The target is UPF0336 protein R4315_21280 from Rhodococcus, a member of a protein family whose function is uncharacterized; the sequence used here may be only one domain of it.

Target sequence: MTAELTVSDQVEALVGHTYRMPGYYEVGREKIREFADAVHDDHPAHHLEEGAAELGYRTLIAPITFTSILGSIVQQHLFTEFVTVYDLSQVLHTDQRIVVHRPVRVGDQLYCESTLESFRESHGQDVLVFRNEITDGGGCAVQTSWTTMIARSGGVIDEALAGVVADVTRRRAPRRH

The binder is a designed miniprotein of 63 residues.

Starting binder sequence: MRLKIETDFDFENFTDEDFKKGYELMSEQIALASRVVSRIILENFDKKTELSYSLSAIELEIE

Modelled complex:
Amino acid sequence: MTAELTVSDQVEALVGHTYRMPGYYEVGREKIREFADAVHDDHPAHHLEEGAAELGYRTLIAPITFTSILGSIVQQHLFTEFVTVYDLSQVLHTDQRIVVHRPVRVGDQLYCESTLESFRESHGQDVLVFRNEITDGGGCAVQTSWTTMIARSGGVIDEALAGVVADVTRRRAPRRH
Amino acid sequence: MRLKIETDFDFENFTDEDFKKGYELMSEQIALASRVVSRIILENFDKKTELSYSLSAIELEIE
């Protein structure tokens, strides 16, 4: 009975495997404006067709960070259908790296494939890095990104959590007091 | 071009309450990255661009 697969064993077996989000996310004009307002981004290209035209686009374009909306949708799928050993309430998004290929435009149909690129344990927490390929309906690249998540088991003490966050963020030259 | 905006994140005082606030912290980083960095990328799409945001920093690299 003690030889059962651990959470770590189950997650490690998924490293290198790819999950594809079902269907696509269609980018709405008003959703772009709503997002831009929510993040206080008043660039005219996100609000007025004339502003987008100044950059050469026939439609509104989204802020680069707009794909965080898609990320939230994909995260729900990832932790309910792919890496199923965690509760979403125990997962913290700590780092995002985005390579930008082109802007998101009104009417884009965005597809996402997420690969679990790495998994490690640090201070009793699990650290997962997903590589995401976001493409349009023609298969053209829109963004490539790396999403870092820590997963907390219930009952983790403050010191252990602080250690994991410090380890994850230290590569970004963390500031100390 | 390389830009970096560091936070005053103090992980030595990071508590269980801070874990619960982690979602708010990343939302704030997304908003800041959008207002400051996203528009730079939008006006430089003819170059390779990379944006990073985390609890500790926002970074932009352009070709």

The site on the target combines a strand, running roughly from Val91 to Val100, with helical and loop residues around it, among them Val39, His40, Thr65, Ile150 and Leu161. Much of it is greasy, but Asp41, Arg97 and Arg152 add charge. The binder meets it with two elements. Its strand pairs with the target's strand through backbone hydrogen bonds from Thr49, Leu51, Tyr53 and Leu55, while Glu50 forms a salt bridge with the target's Arg97. Its long helix lays Phe19, Met26, Ala31, Ser34 and Leu42 across the rest.

The structures are all modelled, and each verdict on binding comes from a computed score for the interface, not from an experiment. Each mutant below is compared with the baseline, meaning the best design so far, which at first is the starting binder.

The first mutant is Phe19Leu + Ser34Val + Phe45Gln. In the baseline, Phe19 packs against the target's Gln90, Leu92, Ile150, Arg152 and Leu161; Ser34 hydrogen-bonds to Asp41; and Phe45 rests on Ile64, Val100, Arg102 and Pro103. The mutant scores far below the baseline, which is kept. The model cannot place the new side chains with confidence, so no contacts can be compared. One possible reason is the polar glutamine replacing a greasy ring at 45, but the three changes are not separated.

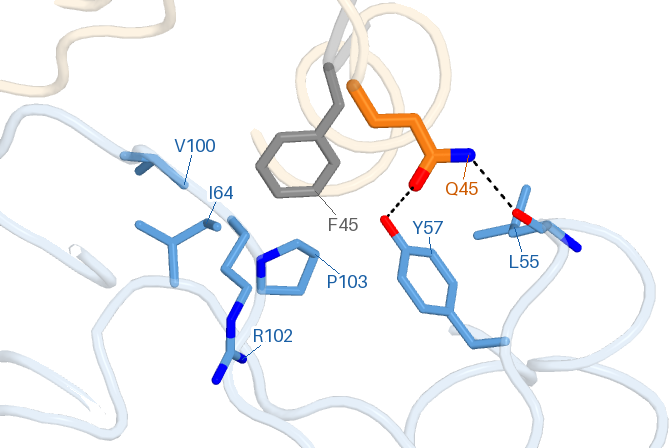
Phe45Gln, with the old side chain in gray, the new one in orange and the target's Leu55, Tyr57, Ile64, Val100, Arg102 and Pro103 in blue. These views use one predicted model apiece and draw its polar contacts as dashes; some don't hold up in repeat predictions, and the text doesn't count them.

Next comes Glu59Asp, on the binder's last strand. Glu59 has no lasting contact with the target. By the model, this mutant is less likely to bind, and the baseline stands. Asp59 makes no lasting contact either. Elsewhere, Phe19 trades Leu161 for Val91, Ser52 gains Arg97, and Ser34 loses Thr65. The charge is unchanged and the side chain only slightly shorter, so the contacts leave the result unexplained.

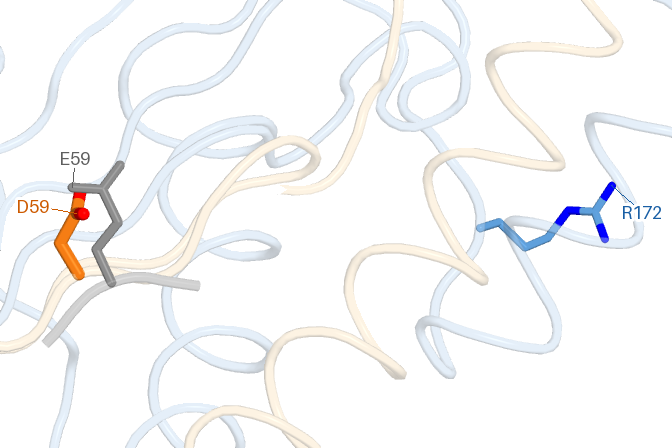
Glu59Asp, shown near the target's Arg172.

The mutant Ala33His alters the middle of the helix, where Ala33 lies lightly against the target's Thr65. It is predicted to destabilize the complex strongly, so the baseline does not change. His33 has no confidently modelled position. A larger, polar ring may suit this spot poorly, though without a reliable pose that remains a guess.

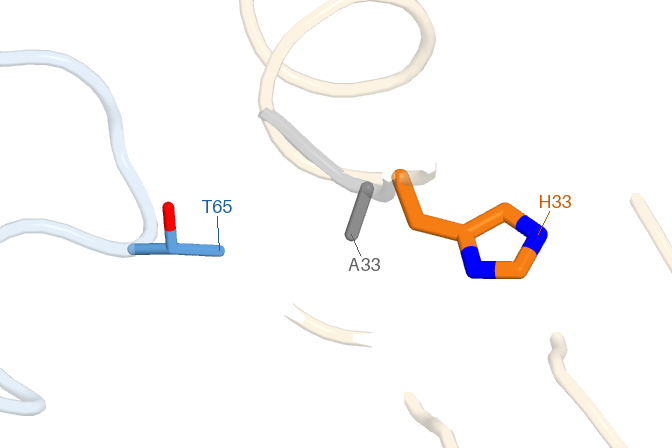
Ala33His, shown with the target's Thr65.

In Glu6Lys, the change sits on the binder's first strand, where Glu6 just grazes the target's Ala173. Predicted binding is reduced, and Glu6 stays in the baseline. Lys6 holds no lasting contact; Phe14 gains Gln125 while Ser34 loses Thr65. The target's tail is rich in arginine here, so a likely reason is that a positive charge is less welcome than a negative one.

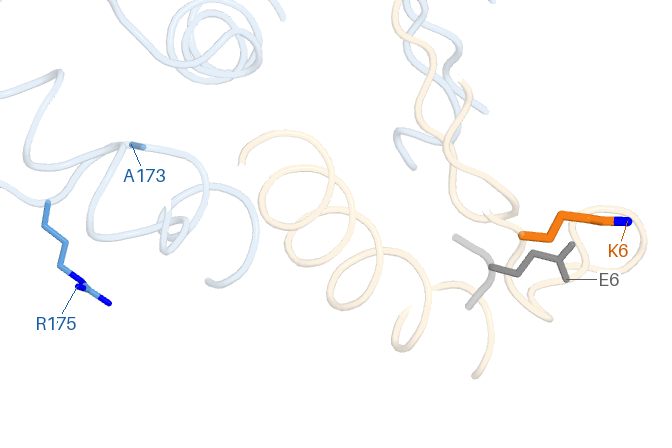
Glu6Lys, shown with the target's Ala173 and Arg175.

The following mutant combines Asp8Glu + Phe11Tyr + Leu55Ile. Asp8 has no lasting contact, Phe11 rests on the target's Ala166, and Leu55 packs against Thr94 while its backbone bonds to the same residue. The combination scores far below the baseline and is not carried forward. Yet Tyr11 now reaches Thr94 and Ile150, and Ile55 keeps its backbone bond and adds Leu92. Phe45 does lose Ile64, but the contacts do not account for so large a drop, and no single change can be blamed.

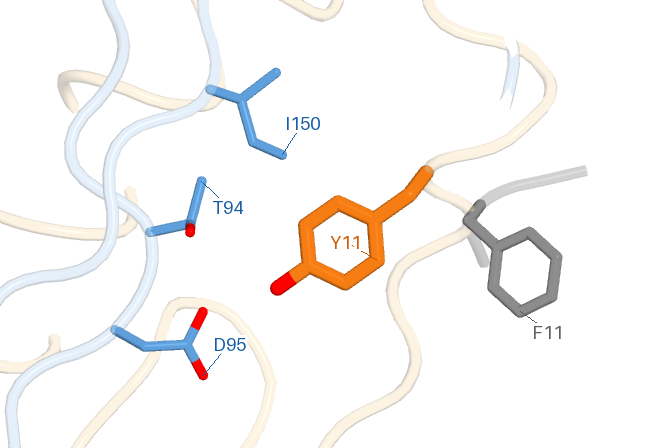
Phe11Tyr, with the old binder laid onto the new pose, beside the target's Thr94, Asp95 and Ile150.

Ser52Thr falls on the pairing strand, where Ser52 lightly touches the target's Gln96 and Arg97. This mutant is more likely to bind, by the model, and becomes the new baseline, so Thr52 is carried forward. Thr52 still touches only lightly, now reaching Asp95 as well. Around it, Phe19 gains Val91, Lys20 gains Val164 and Ile30 gains Ser68, while Ser34 loses Thr65 and Leu42 loses His46. Threonine keeps the hydroxyl and adds a little greasy bulk, which may help, though the direct contacts show only a small difference.

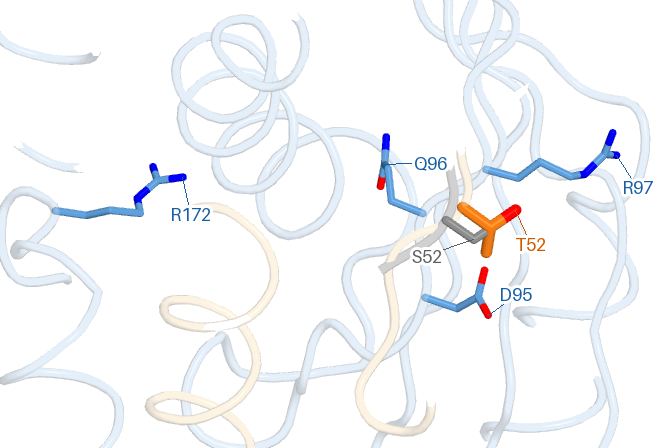
Ser52Thr, shown with the target's Asp95, Gln96, Arg97 and Arg172.

Phe11Ala trims a loop residue that, in the new baseline, packs against the target's Thr94. Predicted binding is essentially unchanged, and Phe11 is retained. Ala11 has no lasting contact. Phe19 loses Leu161 and Lys20 loses Val164, but Leu25 gains Leu92, and Asp16 no longer sits near the like-charged Asp158. Losing the ring is perhaps offset by that eased repulsion.

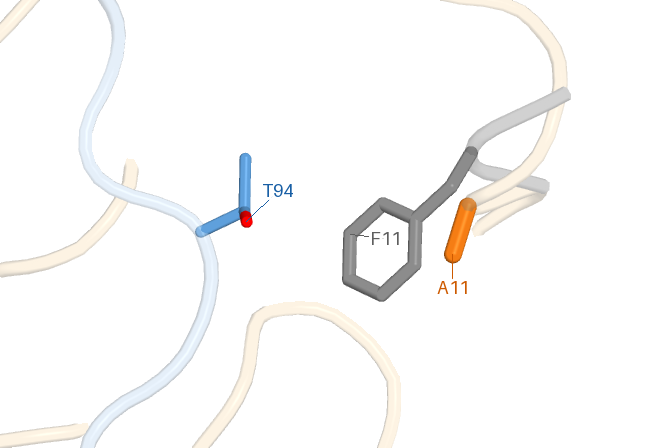
Phe11Ala, shown with the target's Thr94.

With Ala31Ile, the change is on the helix face that meets the target's Val39, against which Ala31 packs. The mutant scores below the baseline, and Ala31 stays. Ile31 still packs against Val39, but Lys20 loses Val164, Tyr23 loses Val168, and Ser34 moves its hydrogen bond from Asp41 to Thr65. The larger side chain may crowd this spot and disturb its surroundings.

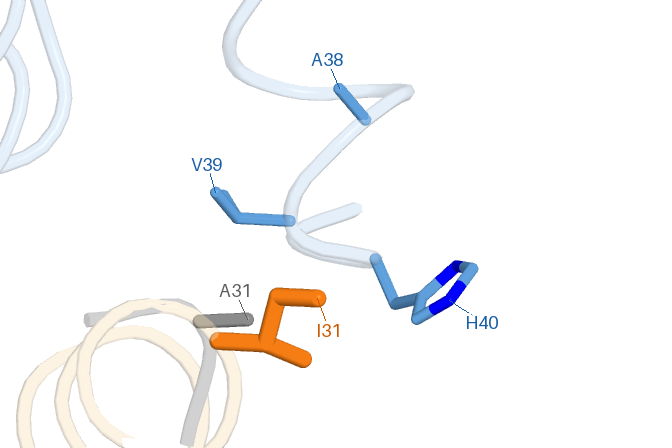
Ala31Ile, shown with the target's Ala38, Val39 and His40.

Another triple mutant is Phe19Trp + Phe45Leu + Thr49Ile. In the baseline, Phe19 touches the target's Gln90, Val91, Leu92 and Leu161; Phe45 touches Val100, Arg102 and Pro103; and Thr49 contributes a backbone bond to Val100. The combination is predicted to stabilize the complex, and all three changes join Thr52 in the new baseline. Trp19 spreads further, adding Ile150, Ala151 and Arg152. Leu45 moves onto Tyr57 and Pro103, and Ile49 keeps the backbone bond while its side chain packs against Val100. Larger greasy surfaces at 19 and 49 are a plausible reason, but the shares of the three changes are unknown.

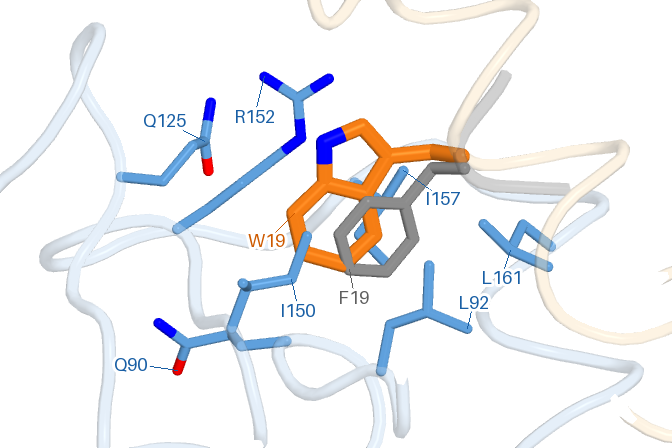
Phe19Trp, shown with the target's Gln90, Leu92, Gln125, Ile150, Arg152, Ile157 and Leu161.

Arg35Glu reverses a charge on the helix, where Arg35 packs against the target's His40. Predicted binding is unchanged, more or less, and Arg35 is kept. Glu35 packs against His40 too, with no other contact altered. This contact probably depends little on the sign of the charge.

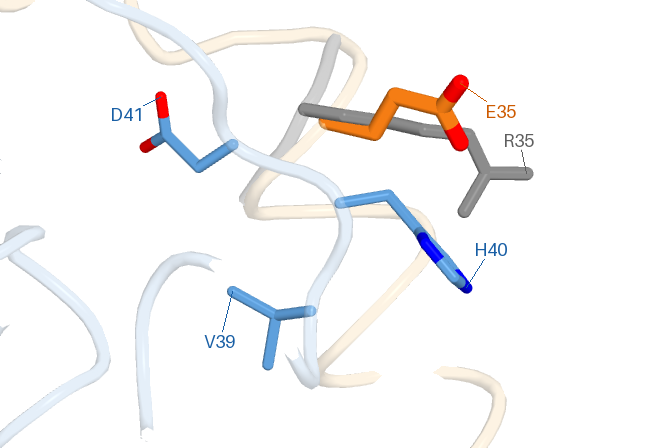
Arg35Glu, shown with the target's Val39, His40 and Asp41.

In Glu50Tyr, the residue replaced packs against the target's Arg97 and Val99 and forms the salt bridge with Arg97. The mutant scores level with the baseline, which keeps Glu50. Tyr50 loses the salt bridge but still packs against both residues. Thr52 now hydrogen-bonds to Arg97 and Ile30 gains Thr65, while Leu42 loses His46. The aromatic ring's packing may make up for the missing charge pair.

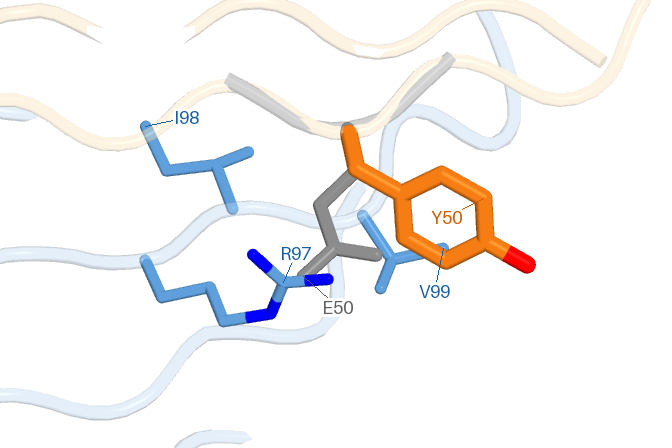
Glu50Tyr, shown with the target's Arg97, Ile98 and Val99.

The mutant Ala31Asn + Ile49Thr + Leu55Met touches both elements. Ala31 packs against the target's Val39, Ile49 against Val100, and Leu55 against Thr94, the last two also making backbone bonds. Together the changes are predicted to destabilize the complex by a wide margin, and none is adopted. Asn31 still meets Val39, and Met55 even adds Leu92 and Val165, but Thr49 keeps only its backbone bond. Phe11 and Phe14 also shift partners, losing Thr94 and Ile150 respectively. The lost greasy contact at 49 may contribute; the trio does not reveal how much.

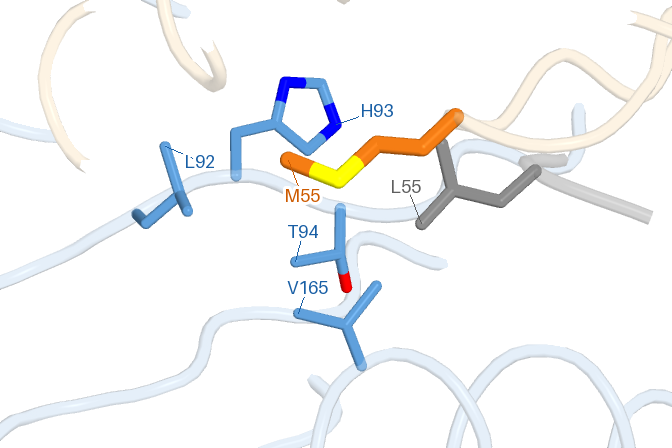
Leu55Met, shown with the target's Leu92, His93, Thr94 and Val165.

Tyr23Leu + Leu45Phe + Glu50Tyr comes next. Tyr23 packs against the target's Leu92, Leu45 against Tyr57 and Pro103, and Glu50 holds Arg97. By the model, the mutant is less likely to bind than the baseline, which remains in place. Leu23 keeps Leu92, Phe45 exchanges Tyr57 for Val100, and Tyr50 touches Val99 but not Arg97. Ile30 gains contacts with Thr65 and Ser68, while Ile41 loses Ile64 and Leu42 loses His46. Since Glu50Tyr alone is neutral, the loss probably involves the other changes or their combination.

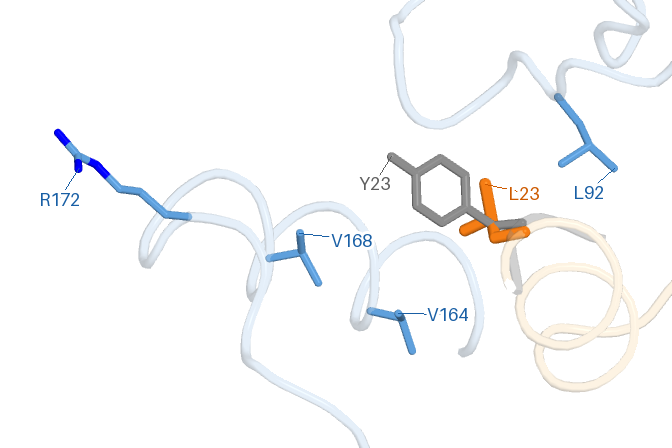
Tyr23Leu, shown with the target's Leu92, Val164, Val168 and Arg172.

A further mutant is Arg35Gly + Glu50Asp + Tyr53Trp. Arg35 rests on the target's His40, Glu50 bridges to Arg97, and Tyr53 packs against Thr65 and Gln96 while its backbone bonds to Gln96. The result scores far below the baseline, so all three original residues stay. Gly35 only brushes Val39 and His40. Asp50 preserves the salt bridge and the contact with Val99, but no longer packs against Arg97. Trp53 keeps its partners and adds Ile98, while Leu45 loses Pro103. These modest losses do not explain the size of the drop.

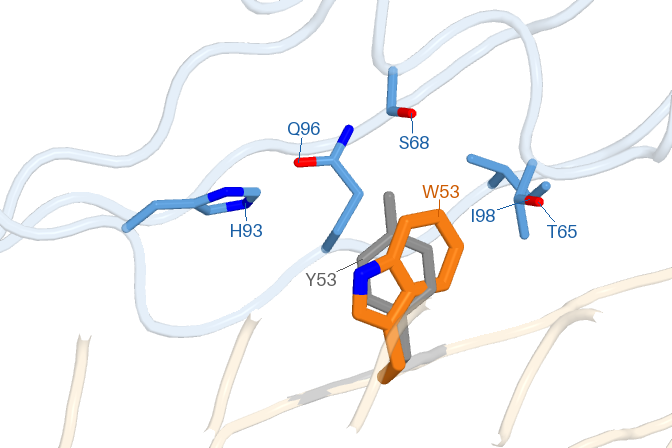
Tyr53Trp, shown with the target's Thr65, Ser68, His93, Gln96 and Ile98.

Tyr53Gln changes the same strand position alone, replacing the ring that lies on the target's Thr65 and Gln96. Predicted binding is greatly reduced, and Tyr53 stays. Gln53 retains the backbone bond to Gln96 and adds a side-chain hydrogen bond to it, but loses Thr65. Phe14 also loses Ile150, and Thr52 loses Arg97. The extra polar bond apparently does not replace what the aromatic ring provides.

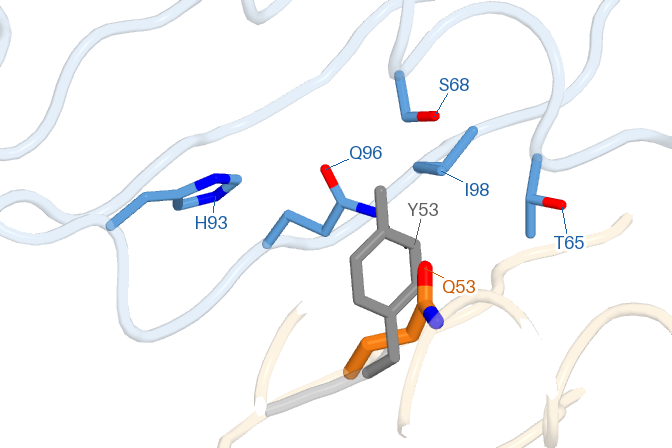
Tyr53Gln, shown with the target's Thr65, Ser68, His93, Gln96 and Ile98.

The helix is altered at several points in Ala31Ile + Ala33Ile + Ser34Gly. Ala31 packs against the target's Val39, Ala33 has no lasting contact, and Ser34 packs against Val39 and hydrogen-bonds to Thr65. The mutant scores about the same as the baseline, which is retained. The whole pose shifts: Ile31 touches Val39 and His40, Ile33 reaches Thr65, and Ile30 gains both Val39 and Thr65. Gly34 gives up the hydrogen bond, and Phe11, Phe14 and Tyr23 lose Thr94, Ile150 and Leu92. New greasy contacts on the helix may balance those losses.

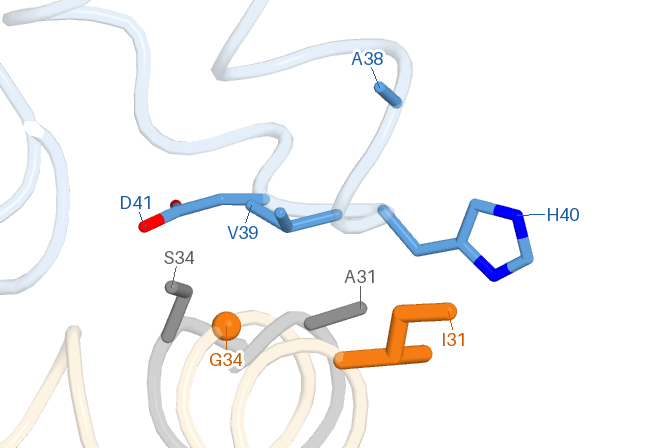
Ala31Ile and Ser34Gly, with the old binder laid onto the new pose, beside the target's Ala38, Val39, His40 and Asp41.

Met26Glu + Arg35Lys + Leu42Pro spans the helix. Met26 packs against the target's His93, Thr94 and Asp95, Arg35 against His40, and Leu42 against His43, His46 and Leu55. This mutant is predicted to destabilize the complex severely, and the baseline is unaltered. Glu26 gains a hydrogen bond to His93 and a salt bridge with Arg172, but loses Thr94 and Asp95. Lys35 makes only slight contact, and Pro42 keeps just His43. The smaller greasy surface at 42 is one likely factor, though the changes cannot be told apart.

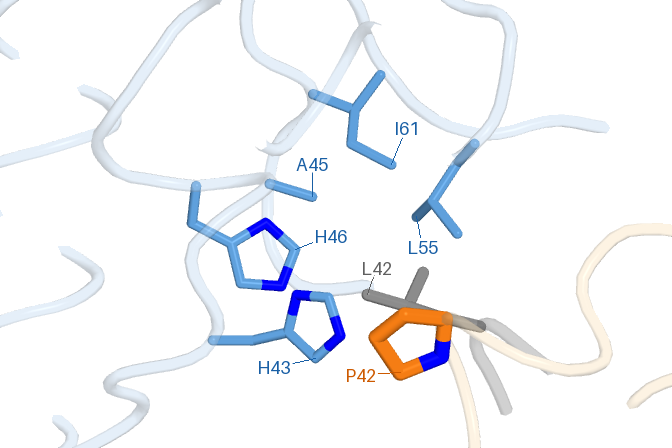
Leu42Pro, shown with the target's His43, Ala45, His46, Leu55 and Ile61.

Ala31Ser returns to the spot beside the target's Val39, which Ala31 packs against. Predicted binding is unchanged to any meaningful degree, and Ala31 remains in the baseline. Ser31 still packs there, and its side chain adds a hydrogen bond to the backbone of Val39. Serine is nearly as small as alanine, which may be why it is tolerated; the added bond brings no clear predicted gain.

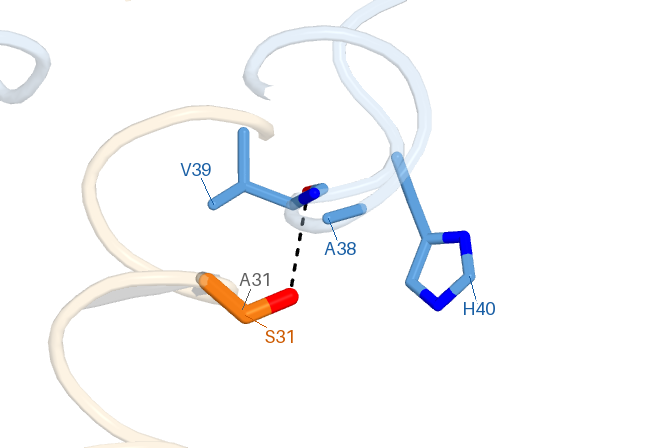
Ala31Ser, shown with the target's Ala38, Val39 and His40.

The overall best design is therefore the starting binder with Ser52Thr + Phe19Trp + Phe45Leu + Thr49Ile, and it is predicted to bind far better than the start.

Final binder sequence: MRLKIETDFDFENFTDEDWKKGYELMSEQIALASRVVSRIILENLDKKIELTYSLSAIELEIE

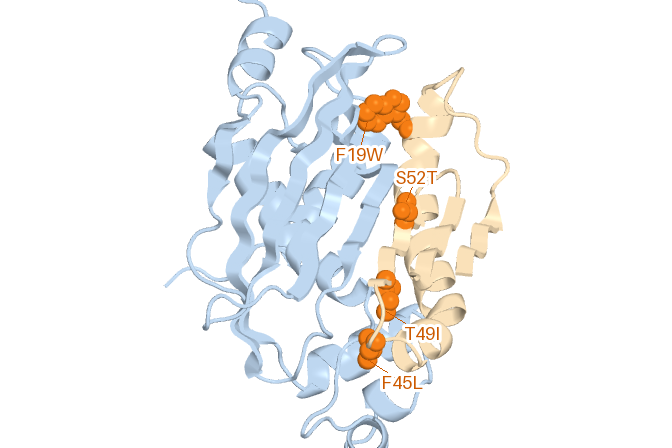
The whole final complex, with the target in pale blue, the binder in pale orange and the side chains that differ from the start as orange spheres.

For this target, the predictions favor a binder whose strand pairs with the target's strand while a greasy helix covers the neighboring surface. Position 53 has the clearest demand: tyrosine is favored, glutamine alone costs a great deal, and tryptophan appears only in a poor combination. At 52, threonine is favored over serine. A broad aromatic at 19, leucine at 45 and isoleucine at 49 are favored as a set, with their separate worth unresolved. Position 31 favors a small residue, alanine or serine; isoleucine alone is unfavorable, though tolerated alongside changes at 33 and 34.

Other positions are more forgiving. Position 50 accepts glutamate or tyrosine against Arg97, position 35 accepts either charge beside His40, and position 11 can lose its ring at little predicted cost. The predictions advise against histidine at 33 and against lysine at 6, near the target's arginine-rich tail. They also give reason for caution about replacing the greasy residues at 26 and 42, although those changes were only seen together. Finally, the penalty for aspartate at 59 is a reminder that a residue without direct contacts can still matter to the prediction, and that a new contact does not guarantee a better one.